# Reading the interface of a minibinder against a MoaD/ThiS family protein

How does a small protein hold a surface that combines exposed nonpolar side chains, charged loops and a glycine-ended tail offering little but backbone? That is the problem posed by this site on a MoaD/ThiS family protein from Clostridia, approached here with a 94-residue minibinder.

Target sequence: MKVKVKLLAPFKFWNGIEQAELEIPRNSKASELVSLIAEKSNIDKYGRDQVMILAGDRIVGPNDLVPEGMEIWVMLQPMGG

Starting binder: PHLELPVFVQHGDRVRRVTVNSADLDDDGLSFNVSYTDDNGNDVEADYDIPVADLPGYDPDEENLDASAIVTVDDDGNLISIRATVAAYDEDDD

Computed backbone of the complex, before any changes:
């Protein structure tokens, strides 16, 4: 399945764009999508555990399945403070 | 310096991206004003401030910073908590 991914600042794909369409297996977990994105982006500079995934108005947990047909946003998870 | 600040409002299990009317990150911390329609259909405009002590990784000497924030509110729209992350963005550009 194809998913549209938008990286919010400070994340960027290595080619300098903020958006990409990625192909992943159906029933992939969000953690698996994050791993694919990290291979193509600067996410590991900040740490994969610092990433929050949004699909529409919902936070997608690392063990949740990636929903089909929705744009996926990847951002730094705000730290408690 | 350019500041991009995506802000989200969390109420229960729902998280929504809201309109940021203004945002400022300075030596005192992060300040922003947002507008959104709440889960009851009410239009809300609110000011929030996060002191620098609550912004781990913030460097006030850095001119190229990005931030993101989640504001958690109760059923009445009152602030429960604010969480924010600040990071520099002057790394590799293509």
């Amino acid at each position: 399945m194809k998913v549209k991914v938008k990286l919010l600042a400070p994340f960027k794909f290595w080619n300098g764009i903020e958006q990409a369409e990625l192909e992943i297996p159906r029933n992939s977990k969000a953690s698996e999508l994050v791993s694919l994105i990290a291979e193509k982006s600067n996410i590991d500079k900040y740490g994969r555990d610092q990433v929050m995934i949004l699909a529409g108005d919902r936070i997608v947990g690392p063990n949740d399945l990636v929903p089909e047909g929705m744009e996926i946003w990847v951002m730094l998870q705000p730290m408690g403070g | 310096p350019h500041l991009e600040l995506p802000v989200f409002v969390q109420h229960g299990d729902r998280v929504r991206r809201v309109t940021v009317n203004s945002a400022d990150l300075d030596d005192d911390g992060l300040s922003f004003n947002v507008s959104y329609t709440d889960d009851n259909g009410n239009d809300v405009e609110a000011d929030y401030d996060i002191p620098v002590a609550d912004l781990p990784g913030y460097d006030p000497d850095e001119e190229n910073l990005d931030a993101s924030a989640i504001v958690t509110v109760d059923d009445d729209g009152n602030l429960i908590s604010i969480r924010a992350t600040v990071a520099a963005y002057d790394e590799d550009d293509d």

Every structure and verdict here comes from computed predictions of the interface, not from measured binding. Each candidate is built on, and compared with, the best design so far, called the template.

## Y89M

Q: What happens when methionine replaces the binder's loop residue Tyr89?

A: The calculation rates the candidate about level with the template, which stays. Neither side chain keeps a steady hold on the target. The pose shifts and binder Ile70 meets target Met75, without evident benefit.

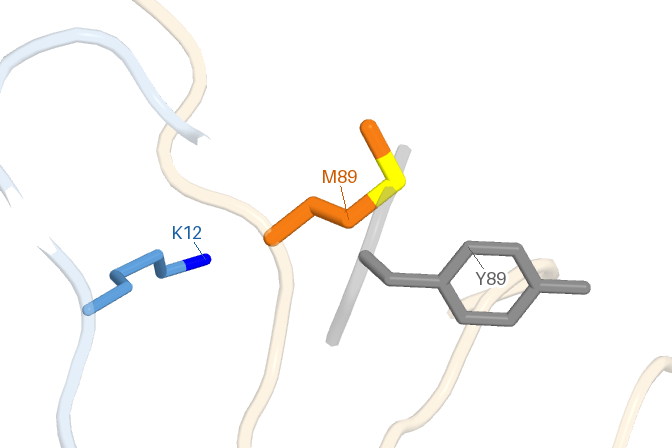
Y89M near target Lys12, with the old binder laid onto the new pose, the old side chain gray, the new one orange and the target blue. Here and below, any dashes link polar atoms that lie close in one sampled model; the text follows the consensus of the predictions, so the two can differ.

## A84E

Q: How does glutamate fare in place of Ala84, on binder strand 8?

A: It is predicted to bind worse and is dropped. Ala84 makes a backbone hydrogen bond with target Met79, whereas the candidate cannot be placed reliably. Added bulk or charge may disturb pairing with the target's tail.

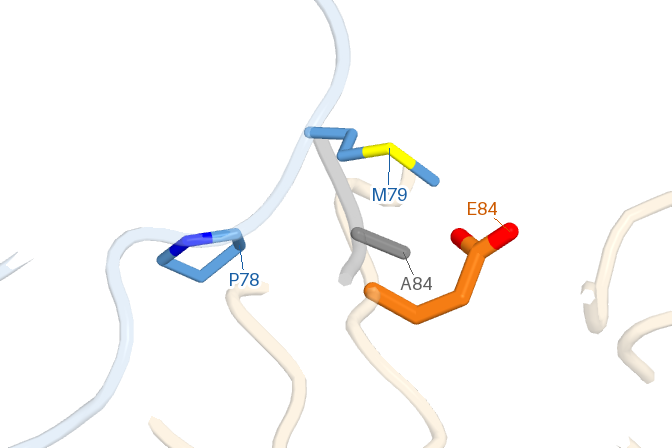
A84E with target Pro78 and Met79.

## I70K

Q: What follows from changing Ile70, on binder strand 7, to lysine?

A: The calculation disfavors it, so isoleucine stays. Ile70 rests against target Pro78, and with lysine no convincing complex emerges. A charged side chain is probably a poor partner for that nonpolar ring.

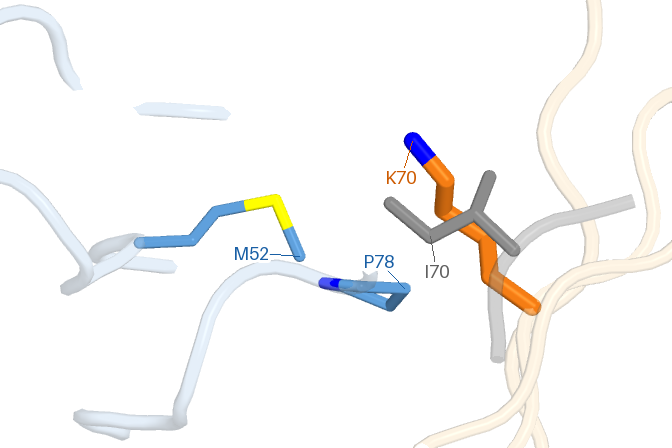
I70K with target Met52 and Pro78.

## D54T

Q: What does threonine do in place of the binder's loop residue Asp54?

A: Predicted binding is about the same, and the template is unchanged. Asp54 only grazes target Gly81, while threonine lies against it and forms a backbone hydrogen bond. Binder Arg83 meanwhile loses target Met79, which may offset the gain.

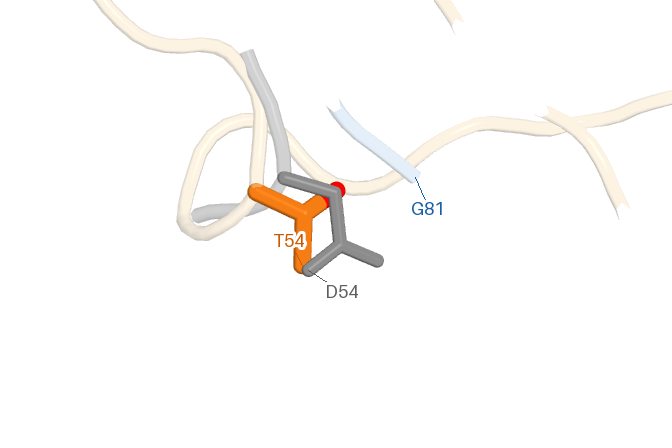
D54T beside target Gly81, with the old binder laid onto the new pose.

## R14K/A84I

Q: How do lysine at 14, on binder strand 3, and isoleucine at 84 fare together?

A: The pair is disfavored by the calculation and set aside. In the template, Arg14 brushes target Asp57 and Arg58, and Ala84 bonds to the backbone of target Met79. The candidate has no dependable pose. A84E casts suspicion on position 84, but these two mutations are not separated.

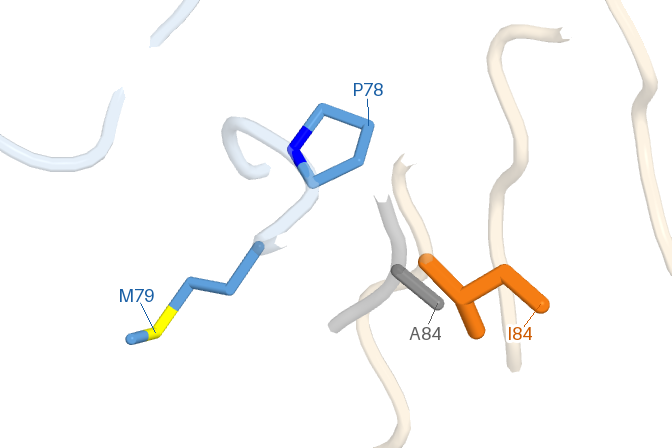
A84I with target Pro78 and Met79.

## I82R/E91I

Q: What about arginine for Ile82 on binder strand 8, with isoleucine for loop residue Glu91?

A: The calculation shows no real preference, and neither is kept. Position 82 makes no lasting target contact in either form, and position 91 gains only a glancing touch on target Lys12. Both seem peripheral.

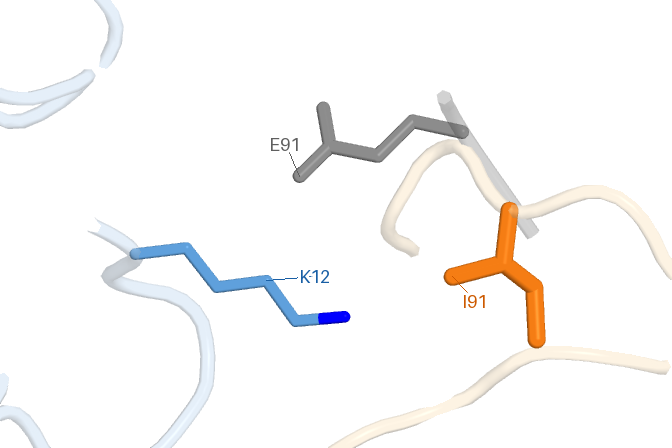
E91I near target Lys12, with the old binder laid onto the new pose.

## A87L

Q: What comes of enlarging Ala87, on binder strand 8, to leucine?

A: The candidate is predicted to bind about as well, so alanine remains. Leucine keeps alanine's contacts with target Pro10 and Tyr46 and also reaches target Leu76. There appears to be room here, but little reward for filling it.

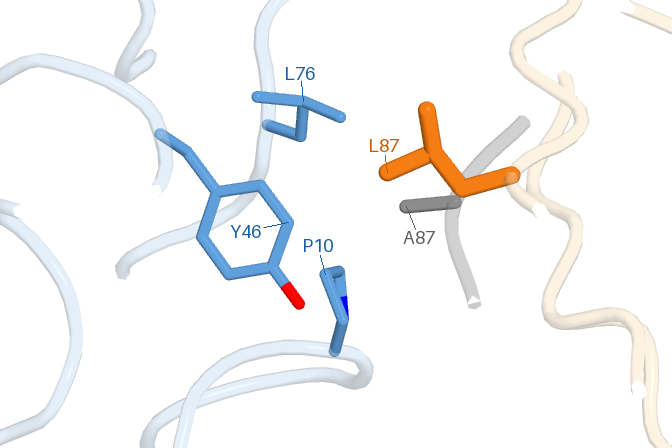
A87L with target Pro10, Tyr46 and Leu76.

## R83V

Q: How does valine compare with Arg83 on binder strand 8?

A: Worse binding is predicted, and arginine is retained. Arg83 lies along target Pro78 and Met79, while the valine candidate finds no trustworthy placement. Arginine's long hydrocarbon stem may cover the tail in a way that a short, branched side chain cannot.

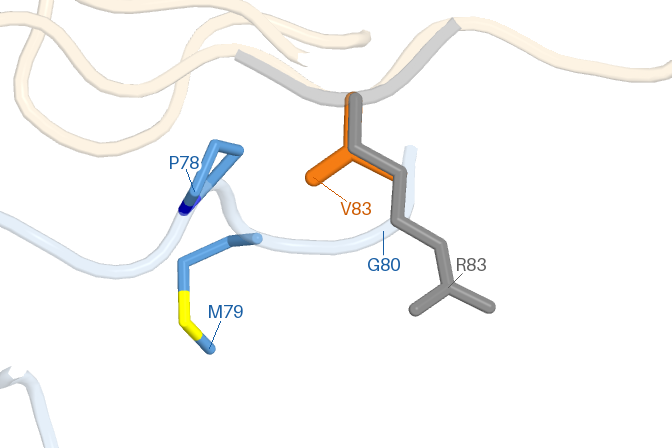
R83V with target Pro78, Met79 and Gly80, the variant laid onto the earlier design's pose.

## D94Q

Q: What happens when the binder's terminal Asp94 becomes glutamine?

A: The calculation favors this candidate, which becomes the template. Aspartate skims target Trp14, and glutamine skims both Trp14 and Lys12. The clearer changes lie elsewhere: binder Asp54 gains a backbone hydrogen bond with target Gly81, binder Pro56 settles on target Met79 and Gly80, and binder Arg83 leaves Met79. The faint local contacts do not explain the result.

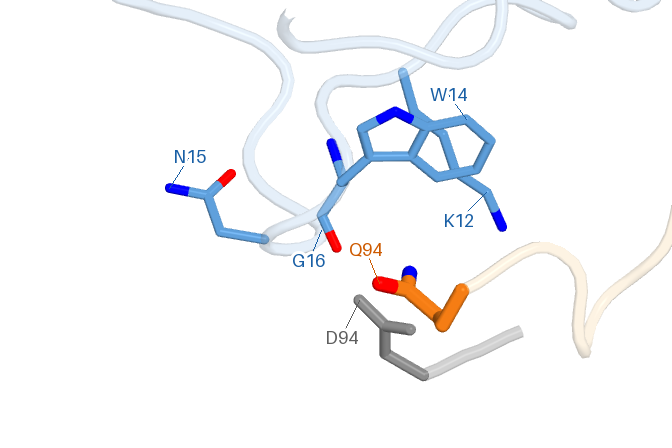
D94Q with target Lys12, Trp14, Asn15 and Gly16, the old binder laid onto the new pose.

## V15I

Q: What is the effect of isoleucine in place of Val15, on binder strand 3?

A: It is predicted to bind worse, so valine stays. Both residues pair with the backbone of target Asp57 and touch target Ile59. Isoleucine also reaches target Leu54 and Arg58, and binder Asp90 gains a hydrogen bond to target Lys12. However, binder Asp54 and Ser68 lose their hydrogen bonds to target Gly81 and Leu76, and binder Pro56 leaves target Gly80. The extra carbon may nudge the binder away from the tail.

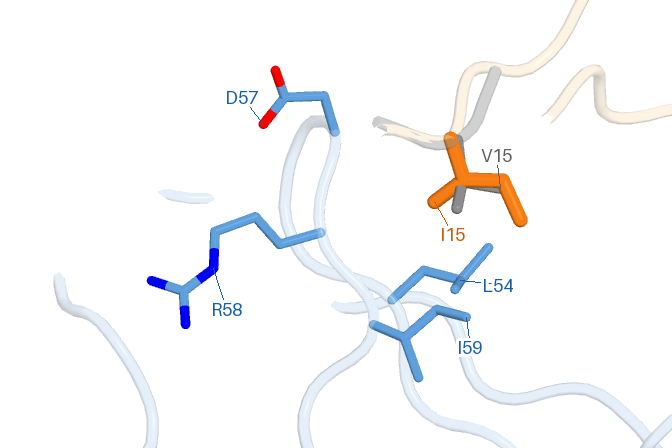
V15I with target Leu54, Asp57, Arg58 and Ile59.

## E4I/D66V

Q: How does the binder fare with isoleucine for Glu4 on strand 1 and valine for Asp66 on strand 7?

A: This candidate is predicted to bind better, and both mutations join the template. Glu4 has no stable contact, and Asp66 hardly reaches target Ala9 and Pro10. Now Ile4 sits against Ala9 and Val66 covers both. Binder Ser68 and Asp93 also close on target Leu76 and Lys12 respectively, although binder Asp54 loses its bond to target Gly81. Nonpolar side chains plausibly suit this nonpolar loop better than carboxylates, but neither mutation can be credited alone.

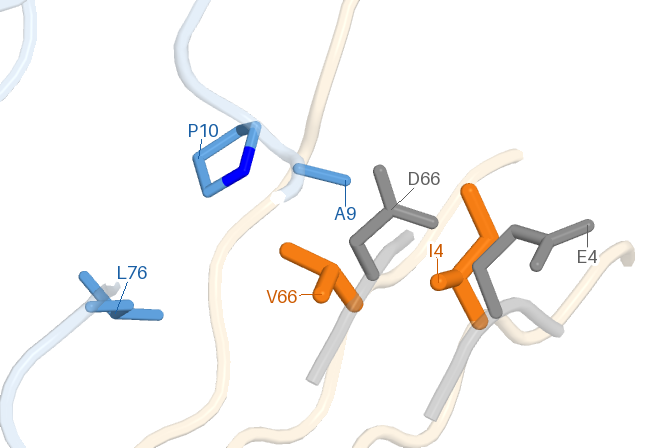
E4I/D66V with target Ala9, Pro10 and Leu76.

## R14Y

Q: What does tyrosine do in place of binder Arg14?

A: The prediction is essentially unchanged, and so arginine stays. In this template, Arg14 forms a salt bridge with target Asp57 but sits near the like charge of target Arg58. Tyrosine contacts both and hydrogen-bonds to Arg58. Giving up an attraction along with a repulsion may be an even trade.

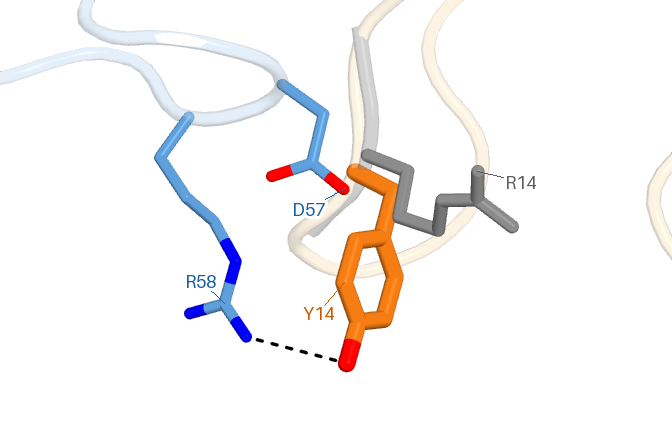
R14Y with target Asp57 and Arg58.

## F8I/S68I

Q: What if isoleucine replaces both Phe8 on binder strand 2 and Ser68 on strand 7?

A: The calculation disfavors the pair, and it is not kept. Phe8 spans target Leu8, Leu54, Trp73 and Met75, of which isoleucine retains only Leu54 and Met75. Ile68 touches target Leu76 and Pro78 but lacks serine's hydrogen bond to the Leu76 backbone. Contacts elsewhere rearrange, including a new salt bridge from binder Asp13 to target Arg58. Losing the ring, the hydroxyl or both could be responsible.

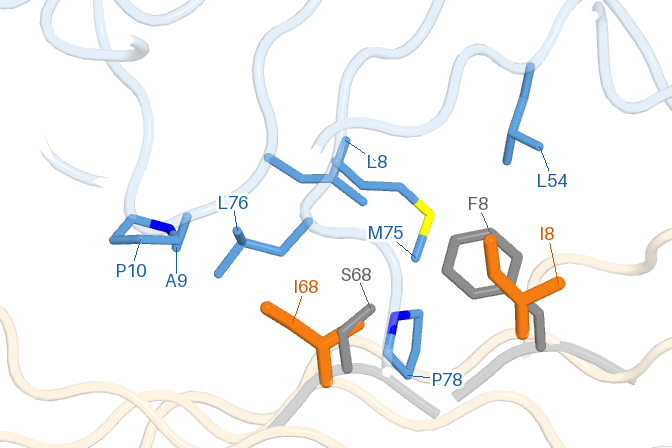
F8I/S68I with target Leu8, Ala9, Pro10, Leu54, Met75, Leu76 and Pro78.

## A69V

Q: How does valine fare in place of Ala69, on binder strand 7?

A: It is favored by the calculation and enters the template. Either residue only just reaches target Pro78, and binder Asp13 stops resting against target Arg58, so the contacts offer no clear explanation. Valine's preference for strands might steady this part of the binder.

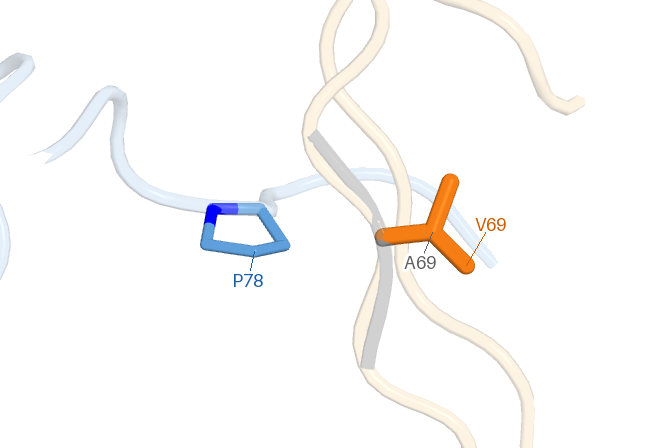
A69V near target Pro78.

## R83V/D90S

Q: What results from valine at binder position 83 together with serine for loop residue Asp90?

A: The candidate is predicted to bind worse, and the template stands. Val83 keeps arginine's current contacts with target Pro78 and Gly80 and adds Met79. Ser90 gives up a salt bridge with target Lys45, and binder Asp54 leaves target Gly81. Because R83V alone is disfavored on an earlier template, the cost of the lost bridge is uncertain.

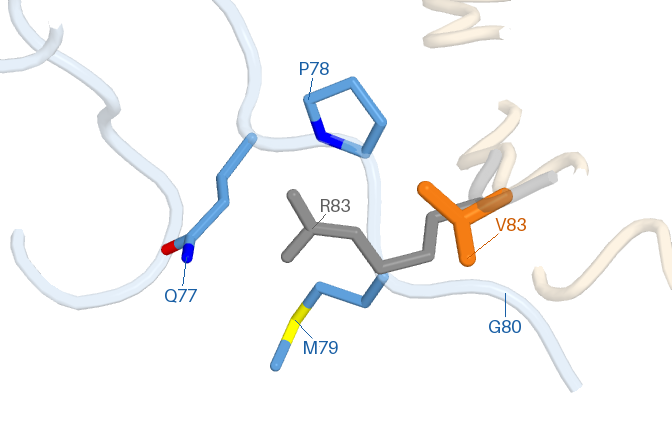
R83V with target Gln77, Pro78, Met79 and Gly80.

## A84Y

Q: What happens with tyrosine in place of binder Ala84?

A: The calculation disfavors it, and alanine remains. Ala84 now bonds to the backbone of target Gly80. Tyrosine keeps that bond, adds another with target Met79 and leans on Gly80 and Gly81, but binder Asp54, Pro56 and Arg83 lose their contacts with those glycines. As with glutamate and isoleucine, a larger side chain may unsettle the tail's fit.

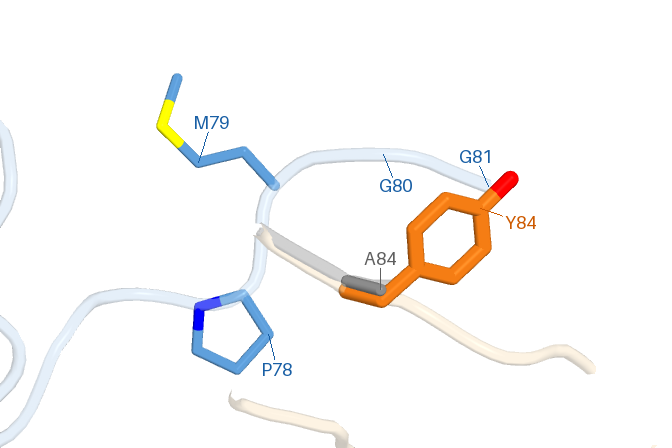
A84Y with target Pro78, Met79, Gly80 and Gly81.

## The resulting design and the target's preferences

The best design carries E4I/D66V/A69V/D94Q and is predicted to bind far better than the start, with a confidently modelled interface.

Final binder: PHLILPVFVQHGDRVRRVTVNSADLDDDGLSFNVSYTDDNGNDVEADYDIPVADLPGYDPDEENLVASVIVTVDDDGNLISIRATVAAYDEDDQ

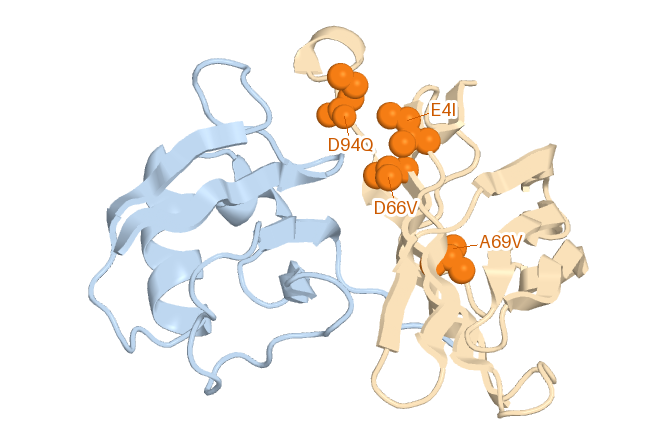
The final complex, with the target pale blue, the binder pale orange and side chains that differ from the start as orange spheres.

The predictions favor nonpolar cover for the target's nonpolar surfaces: an aromatic ring at binder position 8 over target Leu8, Leu54, Trp73 and Met75, branched side chains at 4 and 66 by target Ala9 and Pro10, and isoleucine at 70 against target Met52 and Pro78. They also favor binder Val69 and Gln94, for less evident reasons.

Hydrogen bonds to the target's backbone align the modelled interface. Binder Val15 pairs with target Asp57, while binder Ser68, Ala84 and Thr85 hold the stretch from target Leu76 to Gly80. Binder Arg14, Asp90 and Asp93 add salt bridges to target Asp57, Lys45 and Lys12, though tyrosine serves about equally at 14.

On the binder, the predictions argue against enlarging Val15 or Ala84, putting lysine at 70, shortening Arg83 to valine, or replacing Phe8 and Ser68 together. Extra local contact appears to be a poor bargain when it costs contacts along the target's tail.